# Minibinder design review: an Activator of Hsp90 ATPase homologue

The target was the Activator of Hsp90 ATPase homologue 1/2-like C-terminal domain-containing protein from Solimonas.

Target sequence, possibly a single domain: MPASRSRRRRGGGSMQRPVLHSVSVSQDYVLPLGEVFDSWLRPEALSQWLRMEAEPPSGVEIDRRVGGAFEIRLKCAGDEVPLRGAYLEIDRPSRLMFTWISPGTDQRESIVTLDLQPQGQGTRLTLTHDGLPSAQHAQEHVEVWTALLPRIGG

Starting binder sequence: MLKVEDKDLGITLEFDPKDPQPSSVSKGKITIKFFPLSKSEDGRLNFYLELIKEDGEAKRQLYSAPAEKEKLKEGVKEAIEDIVREAQ

In silico complex, binder last:
């Protein structure tokens, strides 16, 4: 007669699942998988594509390993905006997963997952960004990624 | 080392609670990946679970639990049960 399926332990549950938002953006490239993948891990490539303005980031620091941290200091409207995180999974050339912390996430630890698959001789990248605190944050990140991703390779 | 066991699934997930690192376990038709994140100011560990089915379909969910060893063990076990239920 256990009816545990619909009953939750009050005060005994340690786990929390916050209500958070996720977005997904896809981009096709003529570049091969490895080149698209590496553009997220090479400071020179990041400096070329990861910017919201004509001025490149003032700094890109990467510890390229699982558990390694990264910091990218963007230029935005005369200010320096830090992007930070750590690598959760590095599976070249098809998958990269890392945390993403910025003013745009209200300093909340969000998660970006990159899944890359062949598209002819090129690449389809699907970026999923999870852990965003509101629908507004999620929509803003769709706009940001949509603007940034076409710059890879270009 | 902290061991989180689920007897119904027949899995054991291990990590060092002082310096948790990503880990995974597979049993039969599923793989569960555990991604520890930061600790919050209120003493909770944030972590991310990914459940991958045999056909490649995946579910991902962010959780937290108190970082104290026994409560963390309970919370991670509850999260595994939760993501398994959500994947059905």
């Amino acid at each position: 007669m256990p009816a545990s399926r619909s009953r939750r332990r009050r005060g005994g549950g340690s786990m929390q699942r916050p209500v958070l938002h996720s977005v997904s953006v896809s981009q096709d490239y003529v570049l091969p998988l490895g080149e698209v993948f590496d553009s997220w891990l090479r400071p020179e490539a990041l400096s070329q594509w990861l910017r919201m303005e004509a001025e490149p980031p003032s700094g890109v620091e990467i510890d390229r390993r699982v558990g390694g941290a990264f910091e990218i200091r963007l230029k935005c409207a005369g200010d320096e905006v830090p992007l930070r995180g750590a690598y959760l999974e590095i599976d070249r050339p098809s998958r990269l997963m890392f945390t993403w912390i910025s003013p745009g996430t209200d300093q909340r630890e969000s998660i970006v997952t990159l899944d890359l698959q062949p598209q002819g001789q090129g690449t389809r990248l699907t970026l999923t960004h999870d852990g965003l605190p509101s629908a507004q944050h999620a929509q803003e990140h769709v706009e940001v990624w949509t603007a940034l991703l076409p710059r890879i390779g270009g | 080392m902290l061991k989180v066991e689920d007897k119904d699934l027949g899995i054991t997930l291990e990590f060092d609670p002082k310096d948790p690192q990503p880990s995974s376990v597979s049993k039969g038709k599923i793989t569960i990946k555990f991604f520890p994140l930061s600790k919050s100011e209120d003493g909770r560990l944030n972590f991310y679970l990914e459940l991958i089915k045999e056909d490649g379909e995946a579910k991902r969910q962010l959780y937290s639990a108190p970082a104290e060893k026994e409560k963390l063990k309970e919370g991670v076990k509850e999260a595994i049960e939760d993501i398994v239920r959500e994947a059905q």

Nothing was measured in a lab: all structures were predicted, and each outcome was judged by a computed interface score.

## Round 1

Two binder changes came together, leucine 37 to phenylalanine and aspartate 82 to glycine. Leu37, on strand 4, had rested against target Leu88, Glu109 and Ile111. Asp82, on the helix, had touched target Met15 and formed a salt bridge with Arg17.

The pair was inferior by the score, so the starting design remained the incumbent. Phe37 traded target Leu88 for Thr99, and Gly82 made no lasting contact. The bulkier ring, the lost salt bridge or glycine's tendency to loosen helices could each have been responsible.

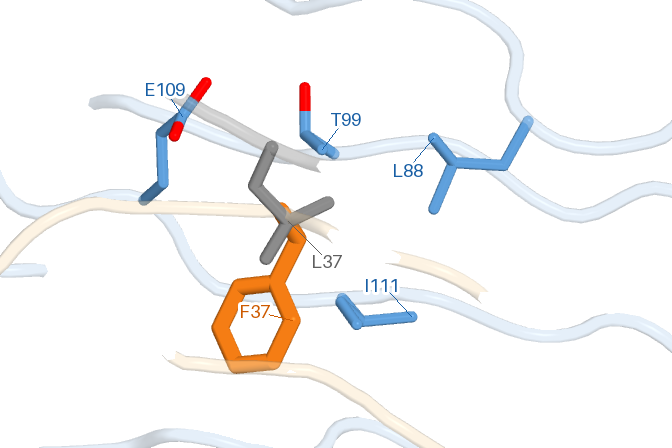
Leucine 37 to phenylalanine, with the old side chain gray, the new one orange, and target Leu88, Thr99, Glu109 and Ile111 blue. These views use one predicted model apiece and draw its polar contacts as dashes; the discussion ignores those that don't recur across predictions.

## Round 2

On binder strand 6, leucine 62 to methionine altered a residue lying against target Leu20 and Ile111.

Superior by the score, this variant became the incumbent. Met62 kept both partners, while binder Pro22 left target Val66. The contacts did not explain the gain, though flexible methionine may have fitted this hydrophobic patch more comfortably.

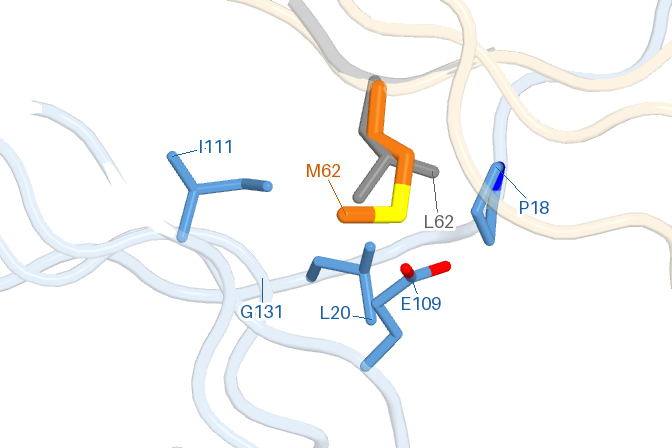
Leucine 62 to methionine, near target Pro18, Leu20, Glu109 and Ile111.

## Round 3

Glycine 75 to tyrosine put a large ring on the binder's helix, where glycine had only grazed target Ser14 and Met15.

The result was inferior by the score. Tyr75 contacted both residues and hydrogen-bonded to the Ser14 backbone, but binder Arg44 lost its hydrogen bonds to target Ser14 and Gln16, and binder Leu37 left target Glu109. The ring probably disturbed more than it added.

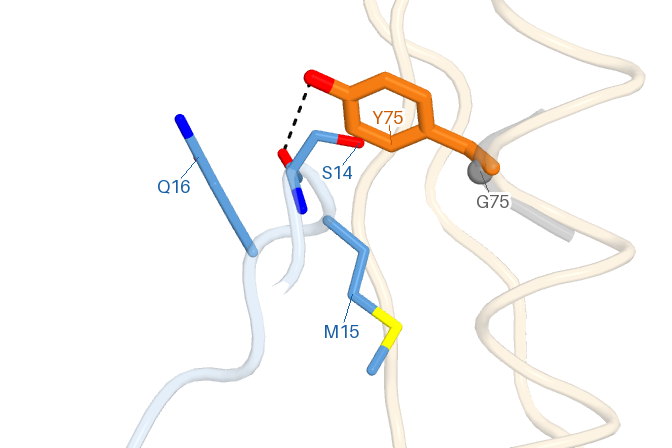
Glycine 75 to tyrosine, beside target Ser14, Met15 and Gln16.

## Round 4

The binder received lysine 33 to arginine on strand 4 and arginine 60 to methionine on strand 6. Lys33 had formed a salt bridge with target Glu89, and Arg60 with target Asp115, both near the like charge of target Arg95.

By the score, the combination was inferior. Arg33 preserved its bridge, whereas Met60 merely brushed target Arg95 and Asp130. Losing the Asp115 pairing was the likelier cause, although neither change was tested alone.

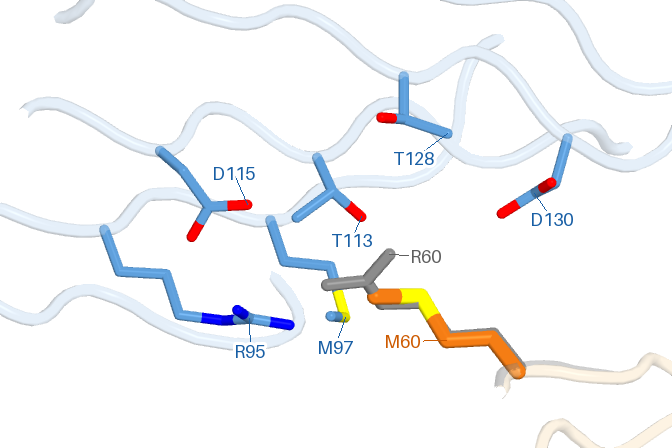
Arginine 60 to methionine, with target Arg95, Asp115 and Asp130.

## Round 5

Glutamine 61 to histidine replaced a residue on binder strand 6 that had leaned against target Arg17.

The score was essentially unchanged, and the incumbent stayed. His61 kept the contact and added a hydrogen bond to Arg17, which may have done little more than replace one with water.

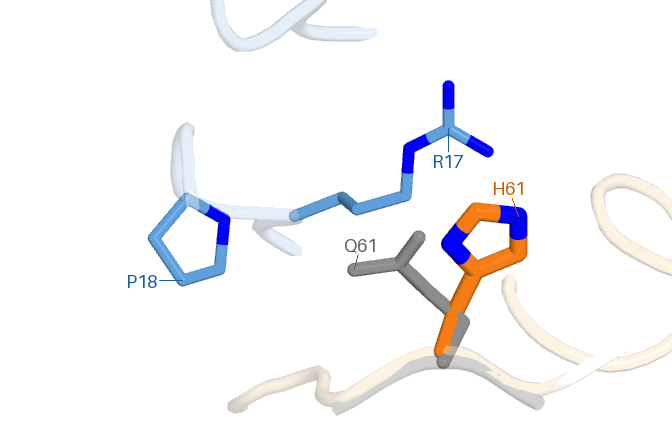
Glutamine 61 to histidine, next to target Arg17 and Pro18.

## Round 6

Arginine 60 to lysine was paired with arginine 85 to aspartate. Binder Arg60 had bridged to target Asp115, while Arg85, on the binder's helix, had no regular partner.

This variant proved inferior by the score. Lys60 paired with target Asp130 instead, still close to Arg95. Asp85 stayed off the target, and binder Pro22 regained target Val66. Position 60 may have needed arginine's reach as well as its charge, though the charge reversal at 85 could also have mattered.

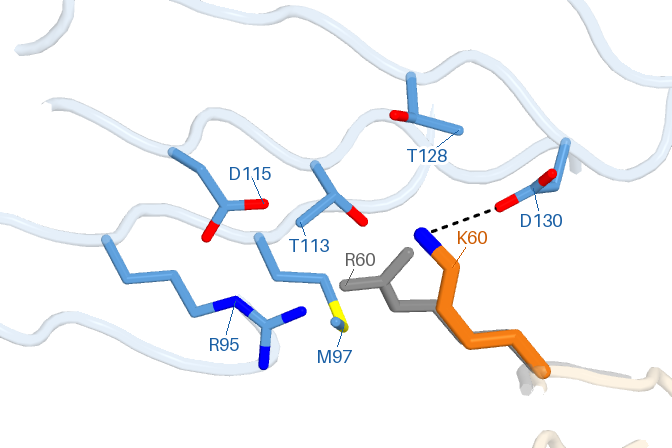
Arginine 60 to lysine, with target Arg95, Asp115 and Asp130.

## Round 7

Methionine 62 to arginine and tyrosine 63 to aspartate placed adjacent charges on binder strand 6. Met62 had contacted target Leu20 and Ile111, and Tyr63 had lain against target Met15 and Arg17.

The design was inferior to the incumbent by the score. Arg62 formed a salt bridge with target Glu109, and Asp63 with target Arg17, but the binder shifted. Its positions 37 and 62 lost target Ile111, and its Arg44 lost the hydrogen bonds to target Ser14 and Gln16. The new charge pairs apparently could not replace hydrophobic packing.

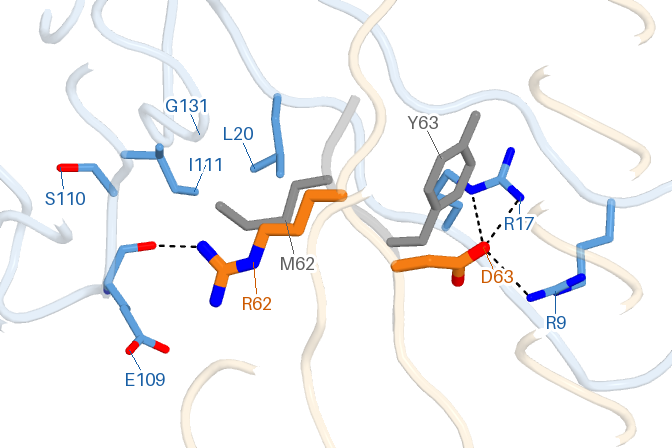
Methionine 62 to arginine and tyrosine 63 to aspartate, among target Arg17, Leu20, Glu109 and Ile111.

## Round 8

Phenylalanine 35 to tyrosine added a hydroxyl on binder strand 4, and tyrosine 48 to phenylalanine removed one on strand 5. Phe35 had touched target Leu88 and Met97. Tyr48 had covered target Met97, Ile111 and Asp130, hydrogen-bonding to the last.

The pair was superior by the score, and both changes were carried forward. Tyr35 sat against target Met97 and Glu89 and hydrogen-bonded to the glutamate, while Phe48 kept the old ring's packing. Binder Glu50 also no longer crowded the like charge of target Glu89. A hydroxyl may have been more useful at 35 than at 48, but the credit could not be divided.

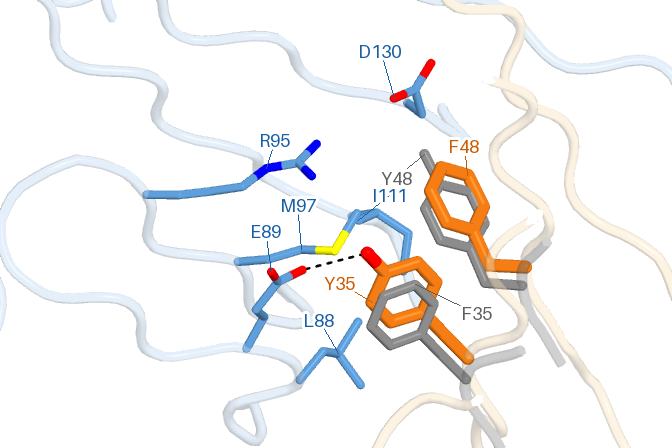
Phenylalanine 35 to tyrosine and tyrosine 48 to phenylalanine, with target Glu89, Met97, Ile111 and Asp130.

## Round 9

Valine 4 to alanine and aspartate 6 to serine shortened two residues on binder strand 1, neither in sustained contact with the target.

The variant scored about level with the incumbent and was not kept. The new residues also stayed clear of the target, which probably explained the indifference, although binder Glu78 lost its contact with target Gly13.

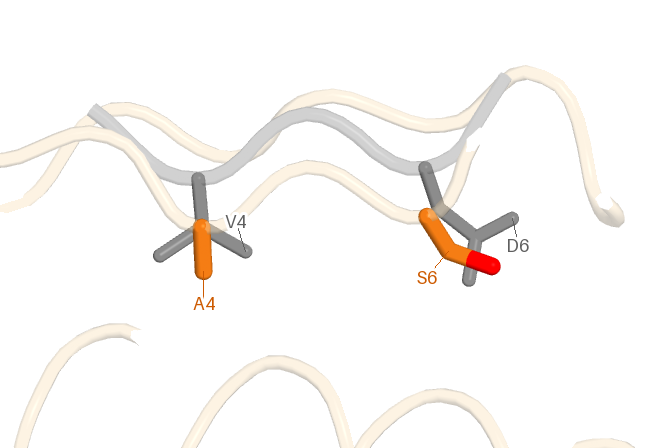
Valine 4 to alanine and aspartate 6 to serine, with no target residue near enough to draw.

## Round 10

Two binder acids were shortened: glutamate 50 to aspartate on strand 5 and glutamate 86 to aspartate on the helix. They had formed salt bridges with target Arg95 and Arg17, respectively.

The score hardly moved, leaving the incumbent in place. Asp86 held its bridge, but Asp50 scarcely reached Arg95. Among other adjustments, binder Arg60 and Gln61 gained hydrogen bonds to target Thr113 and Arg17, respectively. The bridge from position 50 seemed either dispensable or compensated.

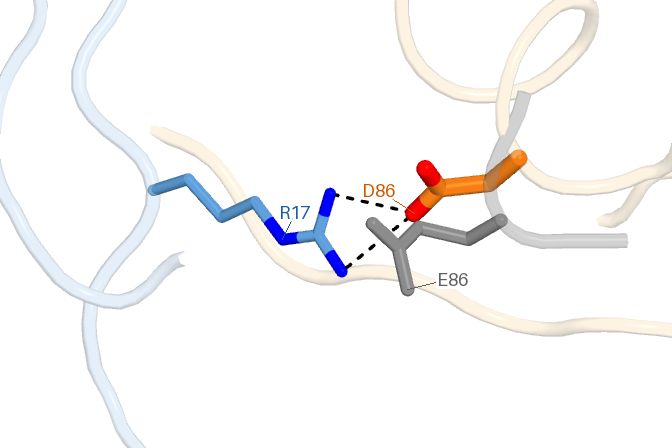
Glutamate 86 to aspartate, beside target Arg17.

## Round 11

This round combined leucine 37 to glycine with glutamate 78 to methionine. Binder Leu37 had touched target Leu88, Glu109 and Ile111. Glu78, on the binder's helix, had contacted target Gly13 and Met15 and hydrogen-bonded to the backbone of Ser14 and Met15.

The outcome was inferior by the score. Gly37 lost the target, Met78 retained only packing against Met15, and binder Phe48 exchanged some partners. Removing a hydrophobic side chain and removing the bonds to the target's loop were both plausible costs.

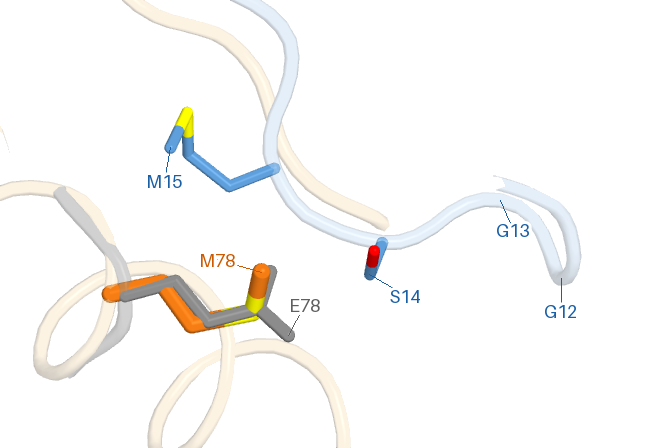
Glutamate 78 to methionine, along target Gly12, Gly13, Ser14 and Met15.

## Round 12

The binder's sheet took serine 38 to leucine and phenylalanine 48 to isoleucine. Ser38 had hydrogen-bonded to target Glu109 through both backbone and side chain, and Phe48 had covered target Met97, Ile111 and Asp130.

By the score, this design was far inferior. Leu38 touched target Ala86 in place of Glu109, Ile48 lost Asp130, and the binder's Pro20 and Gln21 loop left target Val66 and Gly67. Leucine's lack of a hydroxyl and isoleucine's smaller, branched surface may both have contributed.

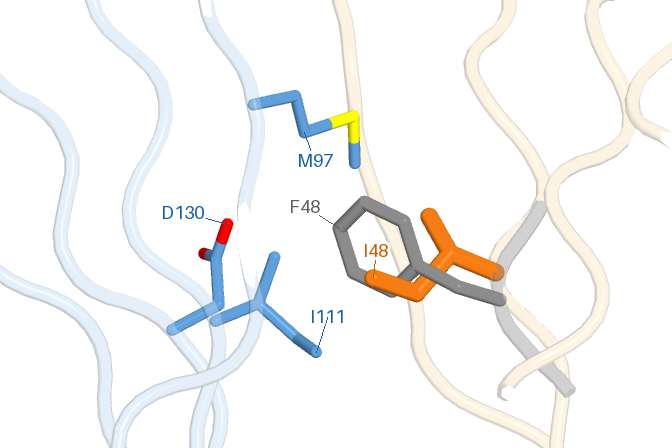
Phenylalanine 48 to isoleucine, with target Met97, Ile111 and Asp130.

## Round 13

Tyrosine 35 to phenylalanine came with alanine 79 to glutamate. Binder Tyr35 had touched target Met97 and hydrogen-bonded to Glu89, while Ala79, on the binder's helix, had just skimmed target Met15.

The variant was inferior by a wide margin on the score. Phe35 still packed but lost the hydrogen bond. Glu79 contacted target Met15 and bridged to Arg17, while binder Pro20 and Gln21 left target Val66. The missing hydroxyl may have mattered, as may another acid near binder Glu78 and Asp82.

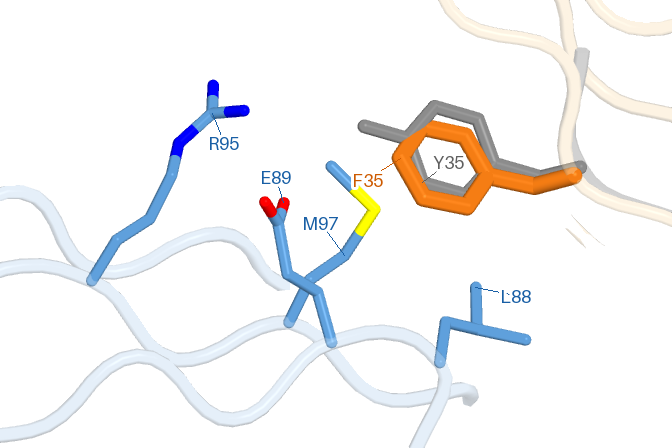
Tyrosine 35 to phenylalanine, near target Leu88, Glu89, Arg95 and Met97.

## Round 14

The changes were tyrosine 63 to threonine and glutamate 74 to leucine. Binder Tyr63 had rested on target Met15 and Arg17, and Glu74, on the binder's helix, had paired with target Arg9.

The score rated the result inferior. Neither replacement held a target contact, the binder shifted, and its Pro20 and Gln21 loop lost target Val66 and Gly67. As in round 7, removing the ring at 63 accompanied a shift, suggesting that it helped seat the binder.

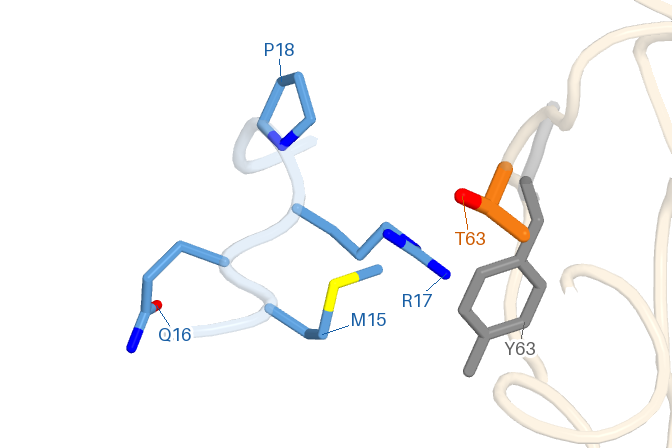
Tyrosine 63 to threonine, alongside target Met15, Gln16, Arg17 and Pro18.

## Round 15

On the binder's helix, glutamate 74 to asparagine joined arginine 85 to leucine. Glu74 had bridged to target Arg9, and Arg85 had lacked a consistent partner.

The design was comparable by the score, so the incumbent stood. Asn74 only brushed target Ser14, and Leu85 remained unengaged. The Arg9 bridge thus looked expendable, pointing to binder Tyr63 as the likelier loss in round 14.

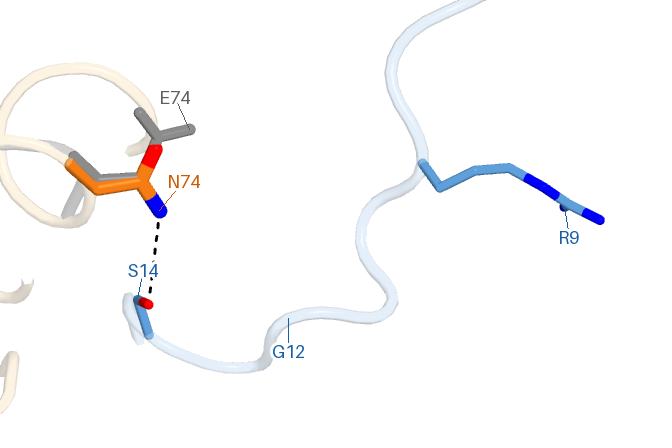
Glutamate 74 to asparagine, with target Arg9, Gly12 and Ser14.

## Round 16

Lysine 39 to glutamate and lysine 59 to leucine altered binder strands 4 and 6. Neither lysine had maintained contact with the target.

This pair was superior by the score and entered the incumbent. Neither new residue engaged the target, although binder Arg60 gained packing against target Thr113. The contacts offered little explanation, and an indirect effect of reduced positive charge or a steadier sheet remained conjecture.

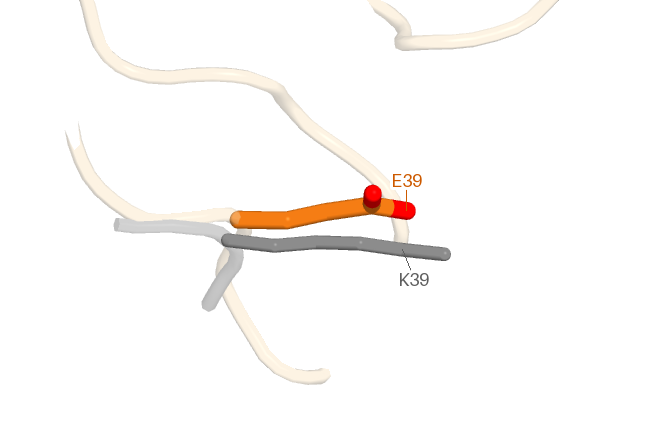
Lysine 39 to glutamate, with no target residue within drawing range.

## Round 17

Binder strand 6 received arginine 60 to phenylalanine and serine 64 to methionine. Arg60 had bridged to target Asp115 and touched Thr113 and Asp130. Ser64 had shared a backbone-to-backbone hydrogen bond with target Gln16.

The variant was far inferior by the score. It could not be placed reliably on the target, so no new contacts could be read. The result fitted a need for arginine at 60, as in rounds 4 and 6, though bulk at 64 might also have disrupted the backbone pairing.

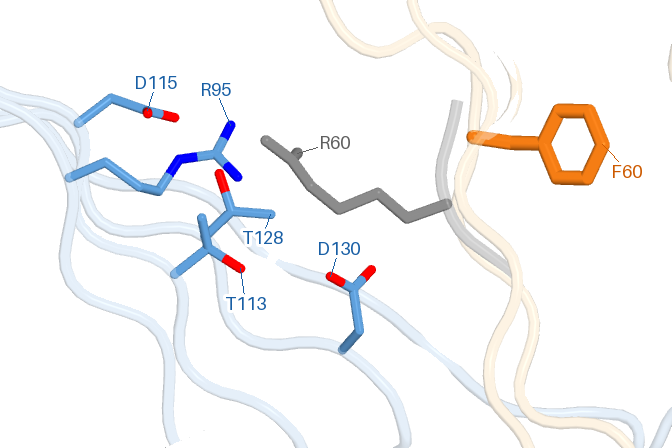
Arginine 60 to phenylalanine, overlaid on the earlier design's pose near target Arg95, Thr113, Asp115 and Asp130.

## Round 18

Serine 38 to glycine was combined with arginine 44 to glutamate. Binder Ser38 had hydrogen-bonded to target Glu109, and Arg44, on binder strand 5, to target Gln16 and the Ser14 backbone.

The score placed this design as greatly inferior. Neither new residue kept a target contact, and binder Tyr35 and Asp82 lost packing against target Glu89 and Arg17, respectively. Removing two polar anchors probably loosened the interface, though their shares were unknown.

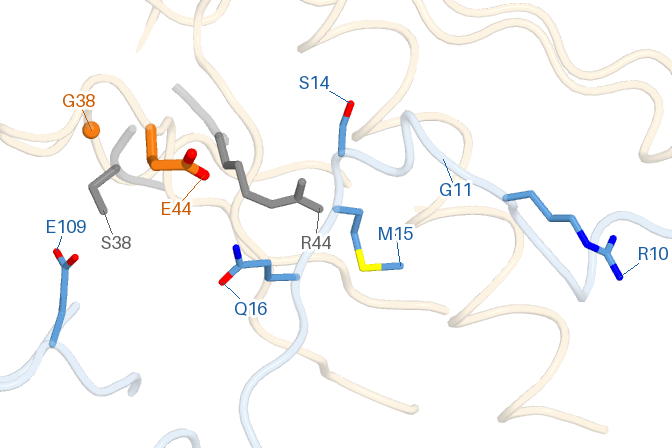
Arginine 44 to glutamate and serine 38 to glycine, with target Ser14, Met15, Gln16 and Glu109.

## The final design

The best design came from round 16 and was far superior to the start by the score, with a confidently predicted interface. It carried leucine 62 to methionine, phenylalanine 35 to tyrosine, tyrosine 48 to phenylalanine, lysine 39 to glutamate and lysine 59 to leucine.

Final binder sequence: MLKVEDKDLGITLEFDPKDPQPSSVSKGKITIKFYPLSESEDGRLNFFLELIKEDGEALRQMYSAPAEKEKLKEGVKEAIEDIVREAQ

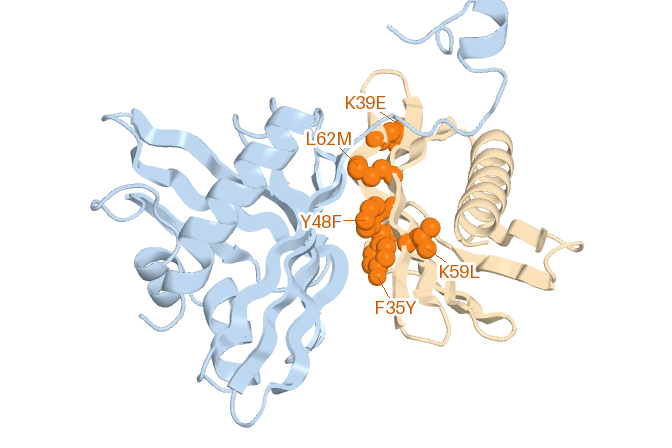
The final complex, with the target pale blue, the binder pale orange, and side chains differing from the start as orange spheres.

## What the predictions favored

Over the target's sheet and nearby Leu20, the predictions favored hydrophobic cover for Leu88, Met97 and Ile111, supplied across this patch by binder Tyr35, Leu37, Phe48 and Met62. Around it they favored polar partners: binder Tyr35 and Lys33 for target Glu89, binder Ser38 for target Glu109, and binder Arg60 for target Asp115. Binder Glu39 and Leu59 were favored as a pair without contacting the target.

Along the target loop from Ser14 to Arg17, the preferred binder offered arginine at 44, an aromatic ring at 63, a backbone hydrogen bond from Ser64, and acids at 78, 82 and 86. Binder positions 4, 6, 50, 61, 74 and 85 each tolerated a substitution, and 86 accepted a shorter acid.

The predictions disfavored tyrosine at binder position 75, along with designs that replaced Arg60, Ser38, Leu37 or Tyr63, or put a charge at 62 or 79. Apart from position 75, those warnings rested on paired changes. Added salt bridges and hydrogen bonds did not reliably help, so the predictions favored preserving the hold on both sheet and loop while making modest changes to the packing.